# Replacements at the interface between a nanobody and a Ponticaulis response regulatory domain

The starting design is a 115-residue nanobody (VHH), modelled against the helices and N-terminal loop of a response regulatory domain-containing protein from Ponticaulis.

Target sequence: MTGPFSGHALLVEDNTIIALDVADMLESMGAAQVHVANNCDEAMDILNNHPIAYAVVDVMLDGQTCEPVALSLSQQAIPFIYASGMNELQASLPEAPNVTKPYSPDALLSALENSIRRGWDLKPA

Starting nanobody: QVQLQESGGGLVQPGGSLRLSCAASGSISSILLIGWYRQPPGKQREWVATITKTGVLFYADSVKGRFAISRDNAKNTVYLQMNDLKPEDTAVYYCNAVEYYGNSWGQGTQVTVSS

Predicted structure:
């Protein structure tokens, strides 16, 4: 079953309860598979080995910023959003919609639809 | 819990128009998306169009420019205006509501495009 939120989703989230809740919502919205990464290395591995259509990324994992995932998503023009705590986004990160924790399903949806509706902010090579 | 009721299906000639309705009732405040899907004879159910809670619209390529999804919040009803109908649009049309946790489906309404 296809739709605007179809395909493989990447979810980068180290809190297991949050990850389950968000994955359930993405599946309900039409994701064919939700790939959950609990750390940056896992996220990069998933991104390199699966055809990711969009992503939800908590960039602050165990006190470290997962900048490589955000850069890779941006360079590949894959729609994504940040899911962040207060004051966690650095100026060096690629521009993308942000939802601040704790966030509601409405806020998550709004950020995702904004990301998917944006065209290529980065042009093709 | 959300209940959905489709209506507006029928028999129409190629090039004709129909408007489908999807009336929502129950705990509708939890709805994030409402979408139209269709199941052609002998085929899998396929996505047609979606309207988000904030009013953002998405369409399958096969219906862009011919179909329009809209919402009347006073009636808690989503519409699918189908113009320039073709025989390949023949299907049972379902509405679907994506909620905070889970989905609800309507019973479906038959659209037949035939000369």
């Amino acid at each position: 079953m296809t739709g605007p939120f179809s395909g493989h989703a990447l979810l980068v989230e180290d809190n297991t309860i949050i990850a389950l809740d968000v994955a359930d919502m993405l599946e309900s919205m039409g994701a064919a598979q939700v790939h959950v990464a609990n750390n940056c290395d896992e996220a990069m591995d998933i991104l390199n080995n699966h055809p990711i259509a969009y992503a939800v990324v908590d960039v602050m994992l165990d006190g470290q910023t997962c900048e490589p995932v955000a850069l890779s998503l941006s360079q590949q023009a894959i729609p994504f959003i940040y899911a962040s705590g207060m004051n966690e986004l650095q100026a060096s990160l690629p521009e993308a919609p942000n939802v601040t924790k704790p966030y509601s399903p409405d806020a998550l949806l709004s950020a995702l639809e904004n990301s998917i509706r944006r065209g290529w902010d980065l042009k093709p090579a | 819990q959300v209940q959905l009721q489709e209506s507006g299906g029928g028999l129409v000639q190629p090039g004709g128009s129909l408007r489908l309705s999807c009336a929502a009732s129950g705990s509708i405040s939890s709805i994030l998306l409402i979408g139209w899907y269709r199941q052609p004879p002998g085929k899998q159910r396929e996505w047609v169009a979606t309207i988000t809670k904030t009013g953002v619209l998405f369409y399958a390529d096969s219906v862009k420019g011919r179909f329009a999804i809209s919402r009347d919040n006073a009636k808690n009803t989503v519409y699918l205006q189908m113009n320039d109908l073709k025989p390949e649009d023949t299907a049972v049309y379902y509405c679907n509501a994506v909620e905070y946790y889970g989905n609800s489906w309507g019973q479906g309404t038959q659209v037949t495009v035939s000369s």

Numbering is sequential along each chain and follows no antibody scheme. In CDR1, L32 and L33 cover a largely hydrophobic target patch that includes F5, M25, M29 and L109. In CDR2, T52, T54 and V56 gather around target E113, while K53 forms a salt bridge with target D106. CDR3 reaches target S28, M29, P105 and D106, and framework residues Y37, W47 and W105 meet the target's N-terminus.

Every structure and effect on binding here comes from a computer prediction, and none is measured. Each trial modifies the parent sequence, meaning the best design so far, and is compared with it.

## Trial 1: V56F/N103Q

V56 in CDR2 rests against target E113 and R117, and N103 in CDR3 hydrogen-bonds to the backbone of target S28. The variant comes out far behind in the prediction. It has no reliable pose, so its contacts cannot be read, though phenylalanine may be too bulky for the valine's place.

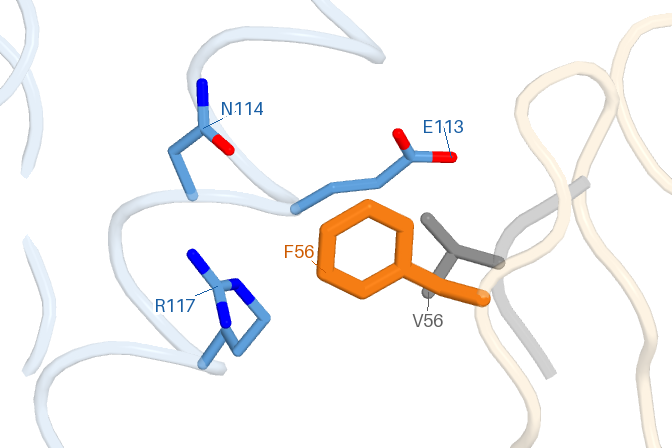
V56F beside target E113, N114 and R117, with the old side chain in gray, the new one in orange and target residues in blue. Only one of the repeated predictions is pictured each time, with dashes for its possible hydrogen bonds; only those that persist from model to model count as bonds in the text.

## Trial 2: T54R/Y100H

Binder T54 hydrogen-bonds to target E113, while Y100 in CDR3 lies against target P105 and hydrogen-bonds to D106. Predicted affinity is much lower. The nanobody cannot be placed with confidence, and the effects of the two replacements cannot be separated.

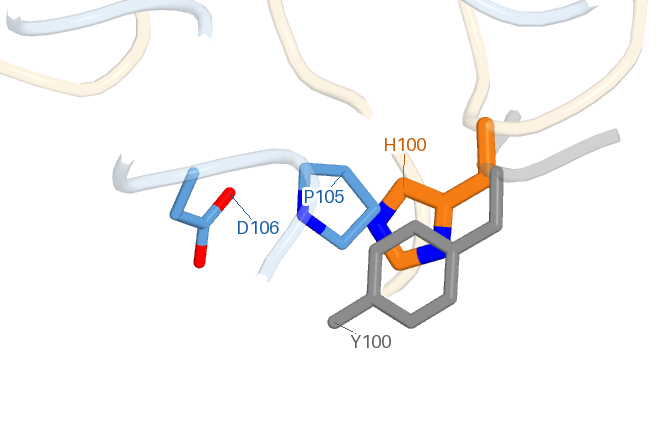
Y100H with target P105 and D106.

## Trial 3: L57D/N103Q

L57 in CDR2 has no consistent target contact, and binder N103 bonds to the backbone of target S28. Predicted affinity is about the same, so the parent sequence stays. D57 gains a salt bridge and a backbone hydrogen bond to target R117 without net benefit, and Q103 keeps the S28 bond. Glutamine's apparent tolerance here suggests that V56F is the greater problem in trial 1.

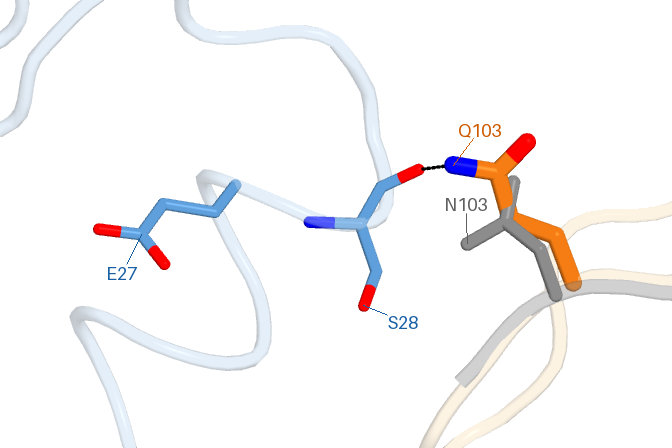
N103Q near target E27 and S28.

## Trial 4: T54K

Lysine replaces binder T54, a hydrogen-bond partner of target E113. This is predicted to impair binding severely. No dependable pose emerges, so putting a positive charge near the glutamate is evidently not enough.

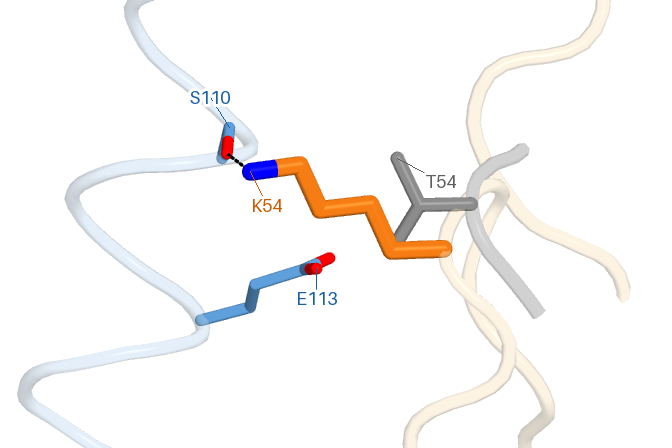
T54K beside target S110 and E113.

## Trial 5: T54K/V56T

The same replacement of T54 now comes with a threonine for binder V56, which touches target E113 and R117. The pair comes out ahead in the prediction and becomes the parent sequence.

K54 lies along target S110 and E113 and hydrogen-bonds to S110 and N114. T56, similar to valine in shape, keeps the R117 contact and adds a hydrogen bond to E113. Its hydroxyl plausibly makes up for the one lost at position 54, which would explain why the lysine fares so differently with and without it.

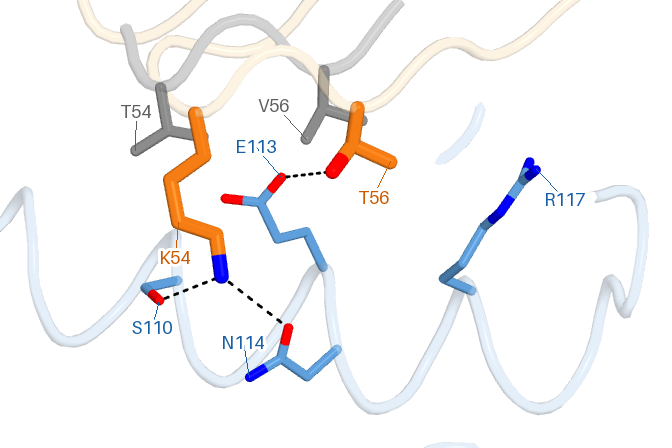
T54K/V56T among target S110, E113, N114 and R117.

## Trial 6: T52I/Y100S

Binder T52 hydrogen-bonds to target E113, and binder Y100 contacts target P105 and D106. Predicted affinity decreases sharply, and the pose is uncertain. Isoleucine lacks threonine's hydroxyl and serine lacks tyrosine's reach, so either could be responsible.

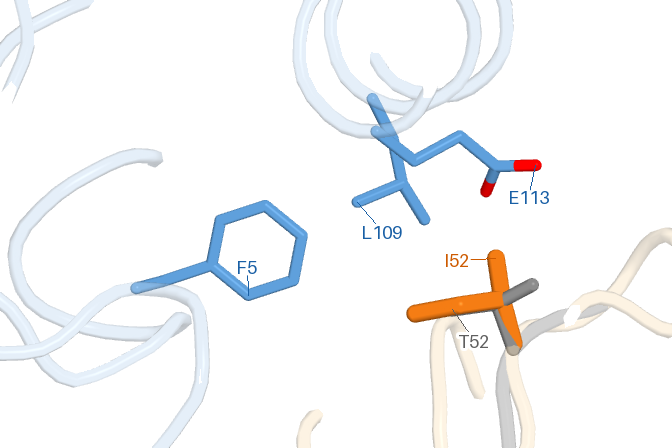
T52I with target F5, L109 and E113.

## Trial 7: G102P

G102 in CDR3 hydrogen-bonds through its backbone to target S28. Proline here is expected to reduce affinity greatly. P102 makes no lasting target contact, and new contacts from binder L33 to target M29 and binder Y101 to target D24 do not compensate. Proline has no amide hydrogen and restricts the backbone, which probably disturbs the loop's fit against S28.

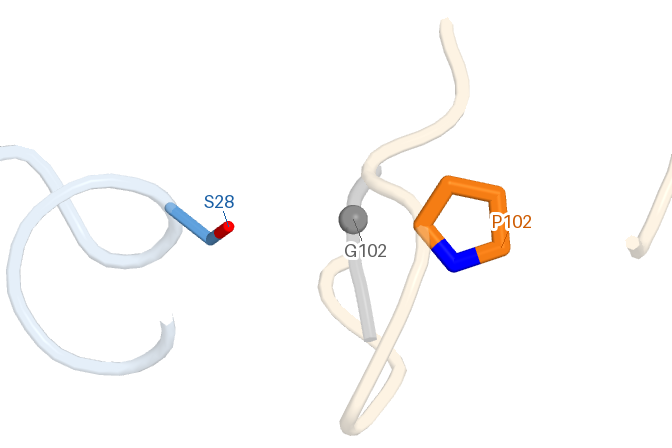
G102P next to target S28.

## Trial 8: L33I/T52R

Binder L33 touches target F5, and binder T52 bonds to target E113. The prediction puts this variant far behind, with no trustworthy pose. Arginine may be too long for the threonine's site despite its complementary charge, though the altered branching at position 33 could also matter.

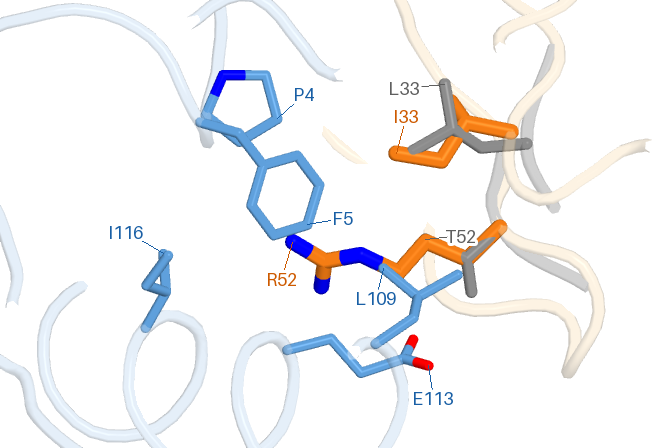
L33I/T52R laid onto the earlier design's pose, with target P4, F5, L109, E113 and I116.

## Trial 9: F58W/Y100I

F58 in CDR2 sits against target P4 and W120, while binder Y100 meets target P105 and D106. Predicted affinity is far lower.

W58 spreads onto target E113, I116 and R117, but binder T56 loses its R117 contact. I100 keeps only P105, giving up the hydrogen bond to D106. Crowding by the larger ring, the lost bond or both may outweigh the added contact.

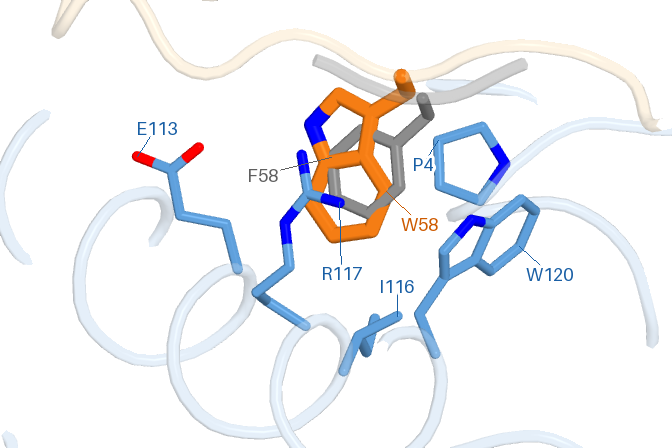
F58W among target P4, E113, I116, R117 and W120.

## Trial 10: L32Y/K54R

Binder L32 covers target M25, P105, D106 and L109, and binder K54 bonds to target S110 and N114. Together the replacements are predicted to impair binding heavily.

Y32 retains only P105 and L109, while binder Y100 picks up M25. R54 forms a salt bridge with target E113 and keeps the N114 bond, but loses S110. A poorer fit at either site could be responsible, and the new salt bridge does not offset it.

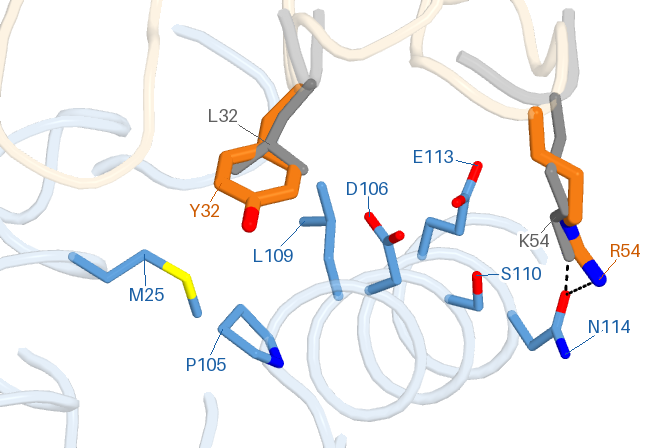
L32Y/K54R with target M25, P105, L109, S110, E113 and N114.

## Trial 11: T52P/F58I

Binder T52 bonds to target E113, and the ring of binder F58 meets target P4 and W120. Predicted affinity decreases steeply, and no clear pose is found. The pair removes both a hydroxyl and an aromatic surface, and proline may also distort CDR2.

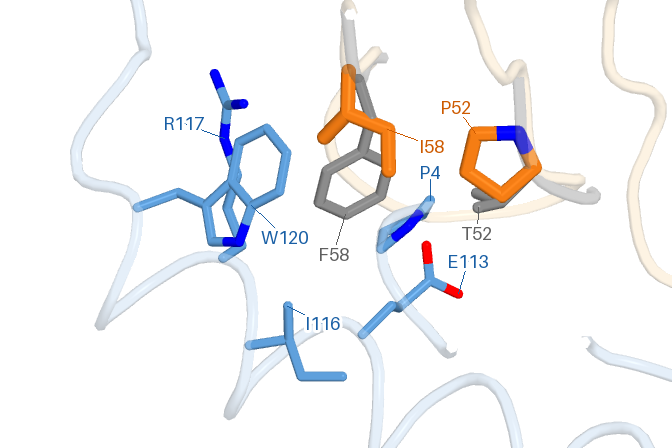
T52P/F58I laid onto the earlier design's pose, with target P4, E113, I116, R117 and W120.

## Trial 12: V98T

V98 in CDR3 lies against target S28 and M29. Threonine is expected to enhance affinity, and it joins the parent sequence.

T98 touches the same residues, so its own contacts do not explain the gain. Elsewhere, binder L33 gains target M29, binder Y100 gains target M25 and a backbone hydrogen bond to S28, and binder L32 leaves target D106. The more polar side chain may let the loops settle differently against the helix carrying S28.

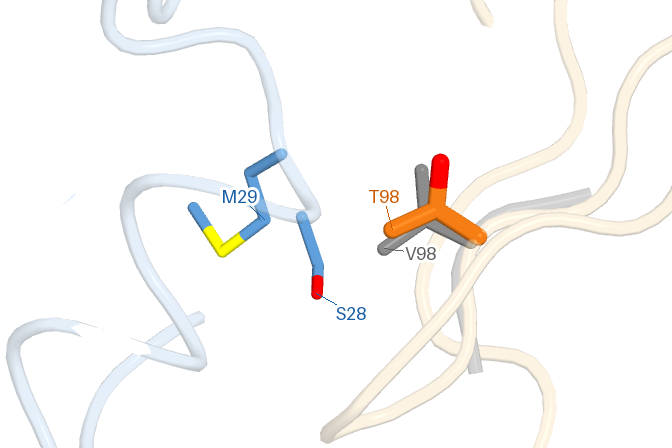
V98T against target S28 and M29.

## Trial 13: L32M

Binder L32 now rests on target M25 and L109. Methionine comes out about level in the prediction and is not carried forward. M32 keeps both contacts and adds target M29, while binder Y100 loses its backbone bond to target S28. The patch appears to accept a flexible hydrophobic chain of roughly leucine's size.

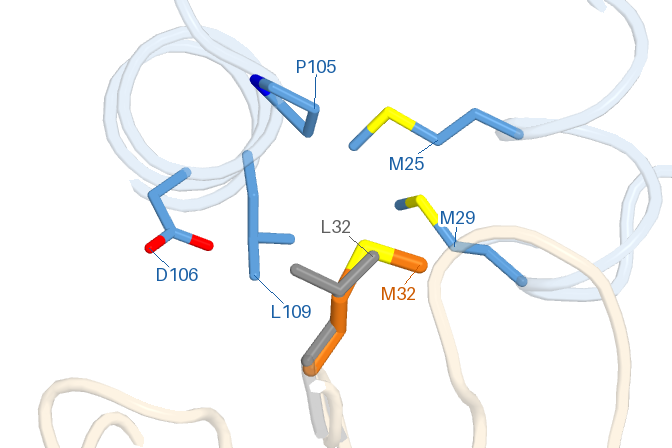
L32M with target M25, M29, P105, D106 and L109.

## Trial 14: T56Y/F58I

Binder T56 bonds to target E113 and touches R117, while binder F58 contacts target P4, R117 and W120. Predicted affinity is much lower, and the placement is unreliable. As in trial 1, an aromatic residue may not fit at position 56, but losing the ring at 58 is another possible cause.

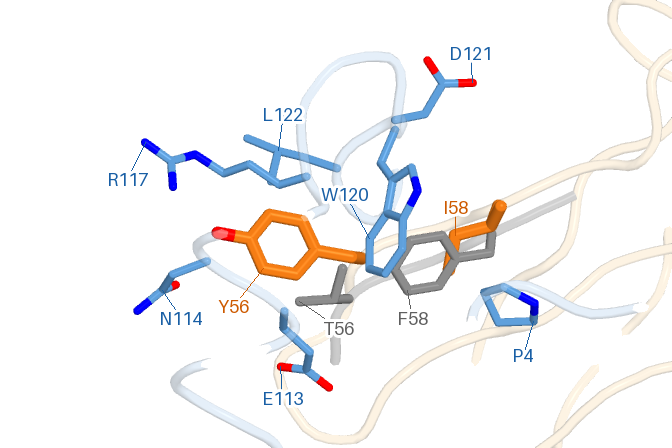
T56Y/F58I near target P4, E113, N114, R117 and W120.

## Trial 15: Y59F/Y100R

Y59 in CDR2 only grazes target W120. Binder Y100 contacts target M25 and P105, and its backbone bonds to S28. Predicted affinity increases, and both replacements enter the parent sequence.

R100 preserves the tyrosine's contacts and adds a salt bridge to target D21, while F59 remains peripheral. Arginine, with its aliphatic stem and charged tip, suits a hydrophobic patch edged by an acid. It is the likelier contributor, although neither replacement is tested alone.

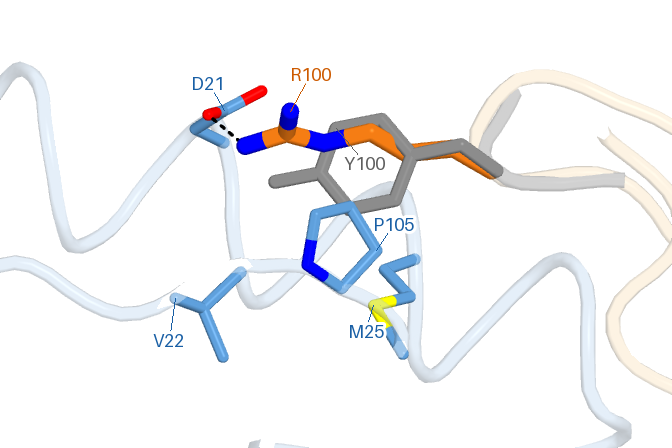
Y100R with target D21, V22, M25 and P105.

## Trial 16: L57D/R100L

The backbone of binder L57 now bonds to target R117, and binder R100 pairs with target D21. This combination is expected to reduce affinity substantially.

D57 again adds a salt bridge to R117. L100 keeps target M25, P105 and S28 but loses D21, and binder L32 slips off target P105 and L109. Since the earlier variant with L57D comes out level, removing the arginine is the more probable cause.

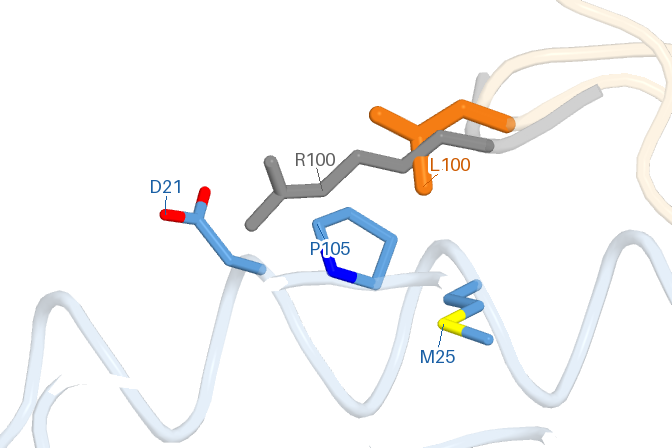
R100L beside target D21, M25 and P105.

## Trial 17: K54T/T98V

Both replacements restore starting residues. Binder K54 bonds to target S110 and N114, and binder T98 touches target S28 and M29. The variant comes out far behind in the prediction.

T54 bonds to target E113 in place of S110 and N114. V98 keeps the same neighbours, but binder G102 loses its backbone bond to S28. The result agrees with trials 5 and 12, without showing how the cost is shared.

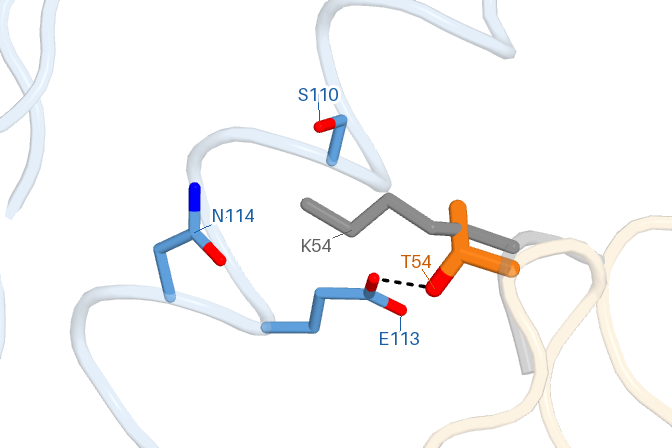
K54T with target S110, E113 and N114.

## Trial 18: T50I/T52D

T50 in CDR2 touches target P4, and binder T52 bonds to target E113. The pair is predicted to impair binding severely and yields no convincing pose. Aspartate would probably repel E113, and the larger isoleucine might crowd P4.

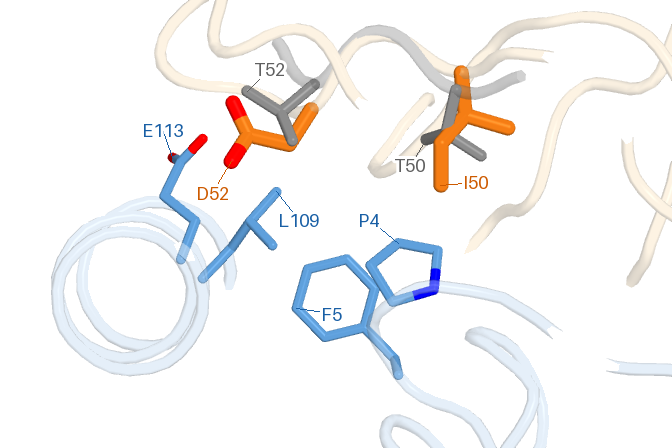
T50I/T52D laid onto the earlier design's pose, with target P4, F5, L109 and E113.

## The final design: T54K/V56T/Y59F/V98T/Y100R

The best design is that of trial 15, which also carries the replacements from trials 5 and 12. Its predicted affinity is far higher than the starting design's, and its interface is modelled with confidence.

Final nanobody: QVQLQESGGGLVQPGGSLRLSCAASGSISSILLIGWYRQPPGKQREWVATITKKGTLFFADSVKGRFAISRDNAKNTVYLQMNDLKPEDTAVYYCNATERYGNSWGQGTQVTVSS

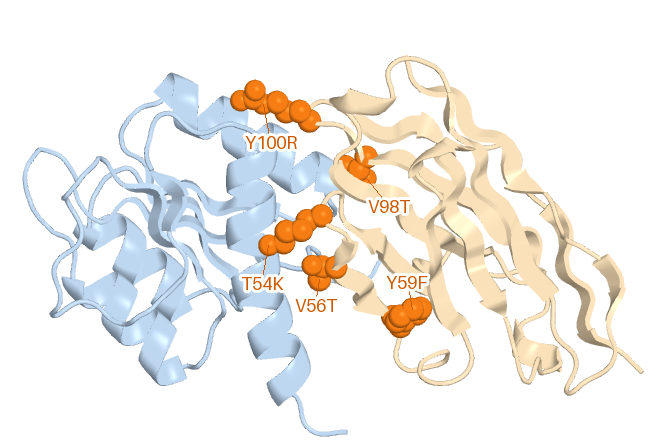
The whole final complex, with the target in pale blue, the binder in pale orange and side chains that differ from the start as orange spheres.

## What this target wants from a binder

Around target E113, the predictions favor small hydrogen-bonding side chains, namely threonines at binder positions 52 and 56. Lysine at 54 reaches target S110 and N114, but is favored only alongside T56. Nearby, binder F58 lays an aromatic ring against target P4, I116, R117 and W120.

Along the target helix from D21 to M29, the predictions favor threonine at binder position 98, arginine at 100 to reach D21, and glycine retained at 102 for its backbone bond to S28. Leucine or methionine at binder position 32 suits the hydrophobic patch beside binder L33. The salt bridge from binder K53 to target D106 and the framework aromatics at the target's N-terminus persist, though no trial tests them.

The predictions disfavor proline at binder position 102 and lysine at 54 with valine at 56. They also disfavor variants that replace T52 or F58, or put an aromatic ring at 32 or 56, although that evidence comes entirely from paired replacements. An added salt bridge or a larger side chain does not reliably raise predicted affinity, so each is best judged together with the neighbouring contacts it preserves or displaces.